# Reading a minibinder interface along a tyrosine-rich surface

A loop tyrosine, touched by both helices of the starting binder, is the landmark of this site. It belongs to our target, a Peptidase M15A C-terminal domain-containing protein from Weeksellaceae.

Target sequence: MKKLIALSCLFSGIFASAQSQESYILAENTASSSTSITTKKITYDDHLMAAESFSIPIIKSFDDIEGLVVTKKLVAVPEEGNGYTIEKLTHSKAFLNNRAKSVLEKIASKFLDENNATITVTSLTRSEESQASLRRVNSNAAKGDSSHNYGASFDLSYTKFNNKYTYNKKHRDNLEAILKQLQEDGKIYYIKEYRQRCFHVTVRNPDQFKSTTL

Starting minibinder, 94 residues: MSIKERIRALFKQLAVVEDANEFVDDQIDAVKKRIAKIQSAGDAGSAAAKAEVARLQRKLRKSQAIAAPLEDPDLVLHKKVDKLYDELEEQKKQ

Every structure and outcome here is computed, and none has been tested by experiment. Each candidate is compared with the parent sequence, meaning the best design so far.

## Helix 2 and the loop around target Tyr165

With Gln64Val in place, predicted binding is about the same as for the parent sequence. Neither side chain keeps a contact with the target from this helix 2 position, although the pose shifts. Gln64 stays.

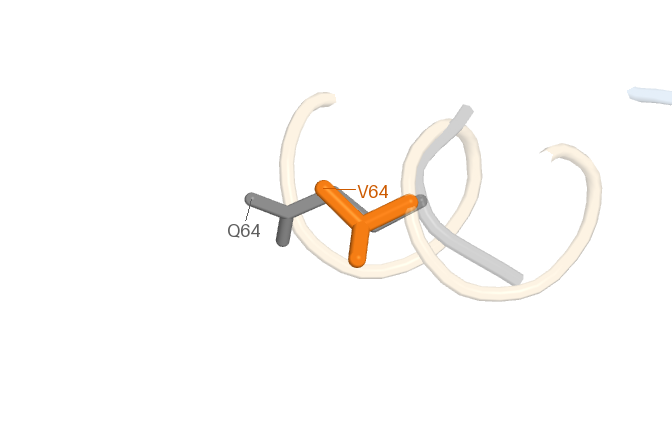
Gln64Val, with the old side chain gray and the new one orange; target residues, blue in close-ups, are too distant to appear. Only one of the repeated predictions is pictured each time, with dashes for its possible hydrogen bonds; the description keeps to bonds found in a majority of the models.

When Lys79Met is introduced, predicted binding declines. Lys79 on helix 2 only grazes target Tyr167, and the methionine candidate cannot be placed reliably, so the contacts do not explain the loss. Lys79 is kept.

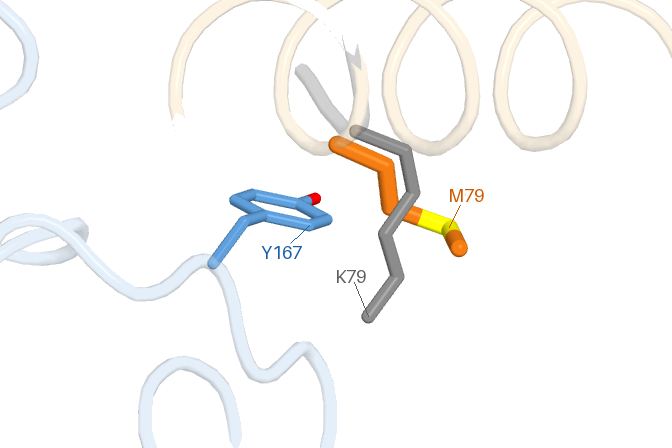
Lys79Met beside target Tyr167, with the candidate laid onto the parent's pose.

Engineered together, Glu22His and Asp82Ala greatly tighten modelled binding. On helix 1, histidine rests against target Tyr194 as glutamate did. On helix 2, Asp82 lay against target Tyr165, Thr166 and Tyr167 and hydrogen-bonded to the Tyr167 backbone, whereas alanine touches only Tyr165. The pose shifts, and binder Asp74 also loses its hydrogen bond to Tyr167.

Burying a carboxylate means stripping away its water, so alanine may spare a cost that the hydrogen bond never repaid. Either edit could be responsible, however, and both enter the parent sequence.

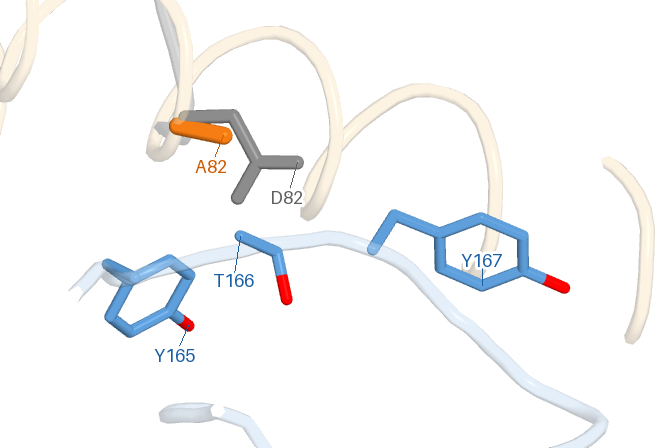
Asp82Ala beside target Tyr165, Thr166 and Tyr167, with the old binder laid onto the new pose.

## The tyrosine loops and the stretch around target Thr39

Glu18Tyr with His22Leu probably leaves the binder holding far less tightly, according to the prediction. Tyr18 keeps glutamate's contact with target Tyr194 and adds Arg195, but Leu22 loses histidine's hold on Tyr194. Binder Asn21 and Asp25 also stop packing against that ring, suggesting that helix 1 is less well seated. Neither edit is kept.

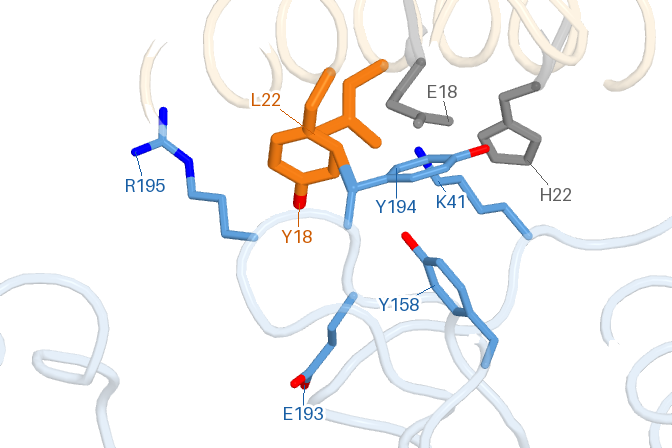
Glu18Tyr and His22Leu near target Lys41, Tyr194 and Arg195.

The likely effect of Lys62Tyr with Ala82Tyr is that computed binding gets far weaker. Both sit on helix 2, where Lys62 has no lasting target contact and Ala82 touches target Tyr165. The candidate has no dependable pose. A ring at position 82 may crowd the loop, though the pairing leaves this unproven, and the parent sequence stands.

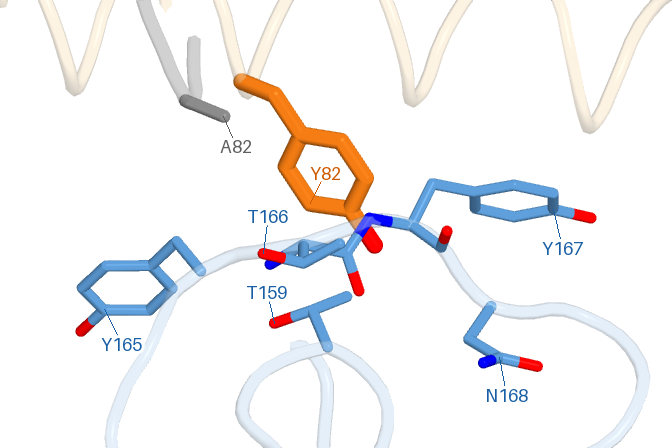
Ala82Tyr among target Thr159 and Tyr165 through Asn168.

Once Glu18Thr and Lys37Arg are made, binding is expected to decrease sharply. In the parent, Glu18 lies against target Tyr194, while Lys37, further along helix 1, skims target Ile37 and Thr39. Threonine removes charge and reach, whereas arginine stays positive, but without a trustworthy pose we cannot assign the loss. Both are dropped.

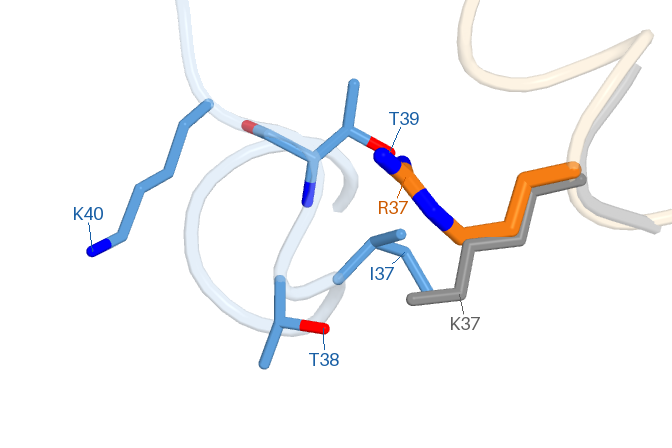
Lys37Arg near target Ile37 through Lys40, laid onto the parent's pose.

With Lys37Met and Ala82Trp in place, predicted binding is far weaker. The edits replace the lysine that brushes target Ile37 and Thr39 and the alanine against target Tyr165, and the new placement is uncertain. This again fits limited room at position 82, though again a second edit clouds the inference. The parent sequence is unchanged.

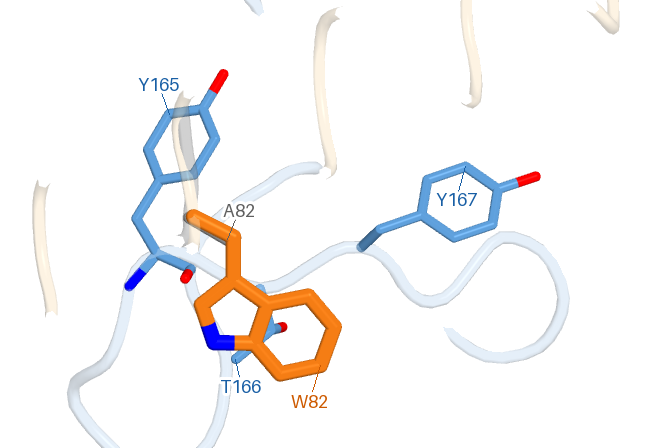
Ala82Trp beside target Tyr165, Thr166 and Tyr167, laid onto the parent's pose.

When Lys33Ile is introduced, predicted binding improves. Lysine on helix 1 touched only target Thr39, while isoleucine also reaches Lys40 and Lys41. Lysines have long hydrocarbon stems, so a branched nonpolar side chain can plausibly nestle there without bringing another positive charge.

As the pose shifts, binder Glu18 also gains packing and a salt bridge with target Arg197. This single edit earns the credit, though part of its effect may be indirect. Ile33 joins the parent sequence.

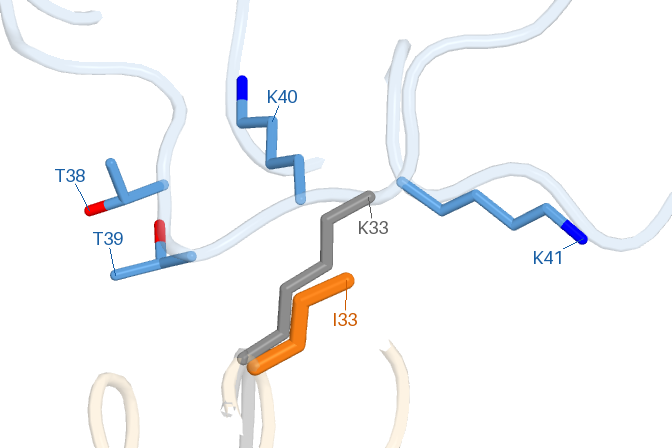
Lys33Ile beside target Thr38 through Lys41, with the old binder laid onto the new pose.

## The basic residues around the tyrosines

Engineered into this parent, Glu71Gln and Asp86Thr greatly loosen modelled binding. On helix 2, Glu71 formed a salt bridge with target Arg172, and Asp86 with target Lys164. Now Gln71 merely brushes target Lys169, and Thr86 has no steady partner. Losing the charge pairs is a reasonable explanation, though their shares are unknown. Both acids stay.

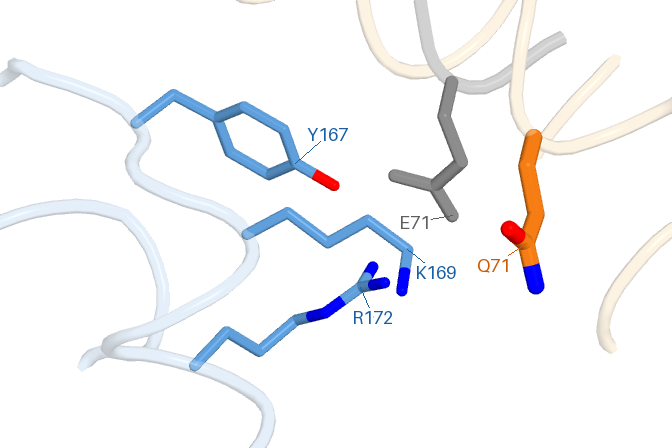
Glu71Gln near target Tyr167, Lys169 and Arg172.

Phe11Ala with Asp19Leu probably leaves a far weaker grip on the target, as modelled. In the parent's helix 1, Phe11 lies against target Tyr165 and Arg197, and Asp19 forms a salt bridge with target Arg195. No reliable pose emerges, but alanine lacks the ring and leucine the charge, so either loss could matter. The pair is set aside.

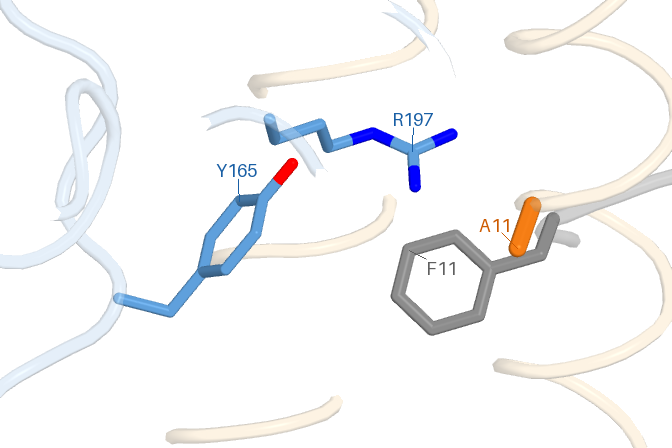
Phe11Ala beside target Tyr165 and Arg197.

The likely effect of Phe11Asp with Glu18Phe is that predicted binding gets much weaker. Asp11 trades packing against target Tyr165 and Arg197 for a salt bridge to Arg197. Phe18 gives up glutamate's bridge to that arginine and lies against target Tyr194 and Arg195.

In the shifted pose, binder Ala15 leaves Arg195, binder His22 leaves Tyr194, and binder Ile66 meets the target's own Phe11. Ring and acid apparently cannot just swap places, and neither edit is kept.

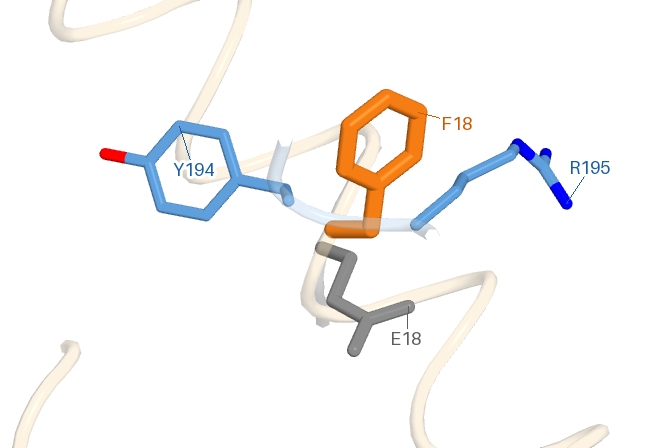
Glu18Phe beside target Tyr194 and Arg195, with the old binder laid onto the new pose.

## Facing target Tyr167 and Tyr194

Once His22Ile and Leu75Trp are made, binding is expected to fall steeply. Ile22 still touches target Tyr194. On helix 2, Trp75 extends leucine's contact with target Tyr167 to Lys169 and Arg172.

The pose rearranges: binder His78 loses Tyr167, binder Glu18 moves its packing from target Arg197 to Arg195 and forms a salt bridge there, and binder Glu71 pairs with Lys169. The new contacts may come at the expense of better ones. The parent sequence stands.

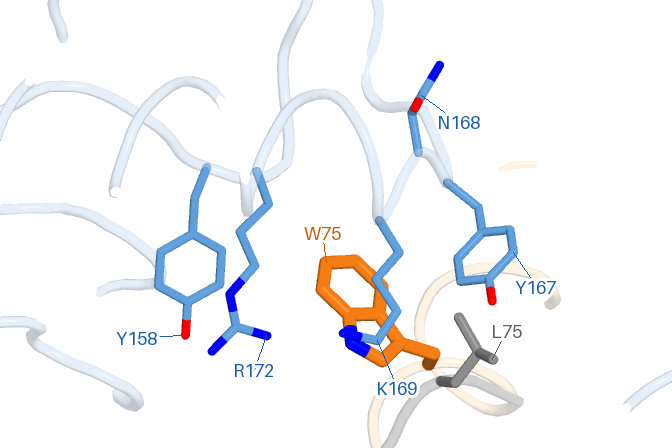
Leu75Trp near target Tyr167, Lys169 and Arg172, with the old binder laid onto the new pose.

With Asn21Gln and Leu75Glu in place, predicted binding is stronger. Each keeps its predecessor's partner, target Tyr194 for Gln21 and target Tyr167 for Glu75, while a shift brings binder Glu71 against target Lys169. Glutamate may suit this basic neighbourhood while still offering its stem to the ring, but the longer Gln21 could also contribute. Both are carried forward.

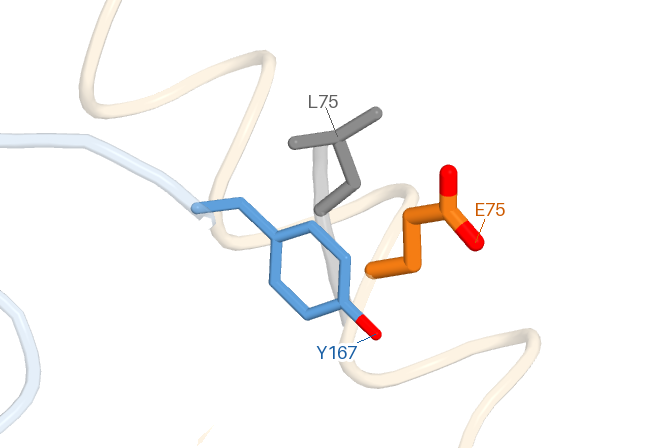
Leu75Glu beside target Tyr167.

## The flanks of the interface

When Gln21Met and Ile33Val are introduced, predicted binding declines. Met21 stays against target Tyr194 but lacks the polar amide. In the shifted pose, Val33 keeps target Thr39 and Lys40 and no longer reaches Lys41. Isoleucine's extra carbon may matter, although this pair does not isolate it. Neither edit is retained.

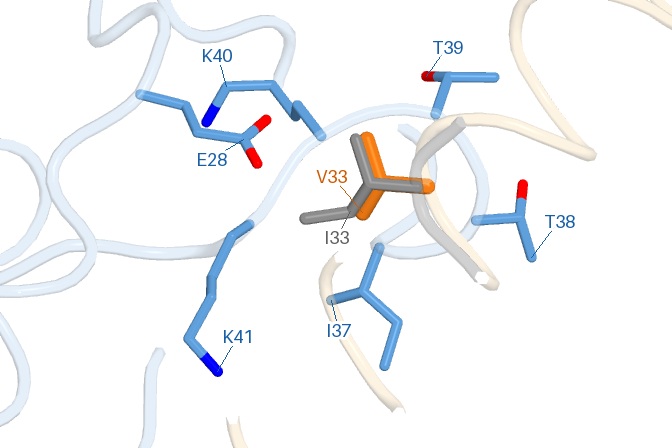
Ile33Val near target Thr39, Lys40 and Lys41, with the old binder laid onto the new pose.

Engineered into the parent sequence, Gln57Thr preserves modelled binding at about the same level. The pose shifts, but neither residue at this helix 2 position holds a steady target contact. Gln57 stays.

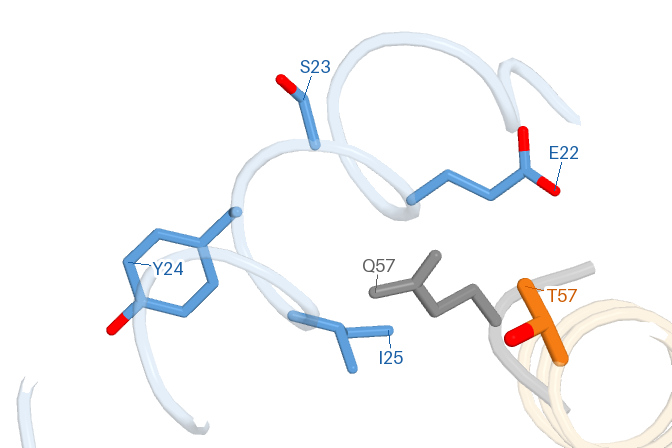
Gln57Thr with target Glu22, Ser23, Tyr24 and Ile25.

## What the target wants

The best design overall carries Asn21Gln, Glu22His, Lys33Ile, Leu75Glu and Asp82Ala. Its interface is confidently modelled, and its predicted binding is far stronger than that of the start.

Final sequence: MSIKERIRALFKQLAVVEDAQHFVDDQIDAVKIRIAKIQSAGDAGSAAAKAEVARLQRKLRKSQAIAAPLEDPDEVLHKKVAKLYDELEEQKKQ

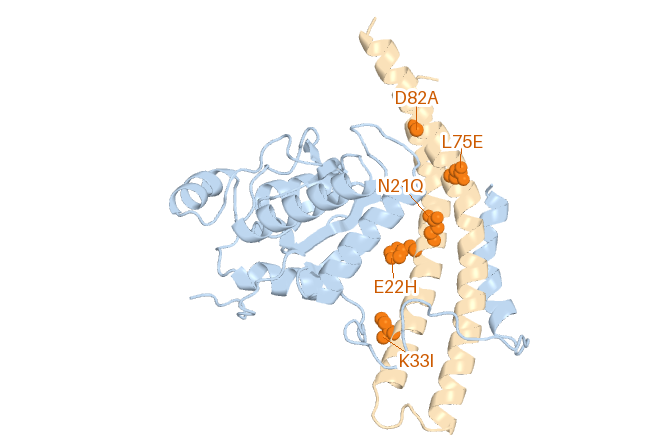
The final complex, with the target pale blue, the binder pale orange and side chains that differ from the start as orange spheres.

The predictions favor a binder that covers the target's tyrosines and places acids against the basic residues around them. On helix 1, that means aromatic Phe11 against target Tyr165 and Arg197, polar Gln21, His22 and Asp25 around target Tyr194, and nonpolar Ile33 along target Thr39 to Lys41. On helix 2, His78, Val81, a small Ala82 and Tyr85 surround target Tyr165, while Glu75 and Lys79 meet target Tyr167. Among the binder's acids, Glu18 pairs with target Arg197, Asp19 with Arg195, Glu71 and Asp74 with Arg172, and Asp86 with Lys164.

The predictions disfavor methionine at binder position 79, large rings at 75 or 82, aliphatic replacements for His22, and removal of Phe11 or the bridging acids tested. Apart from position 79, these cautions rest on paired edits, so treat them as working hypotheses about each position.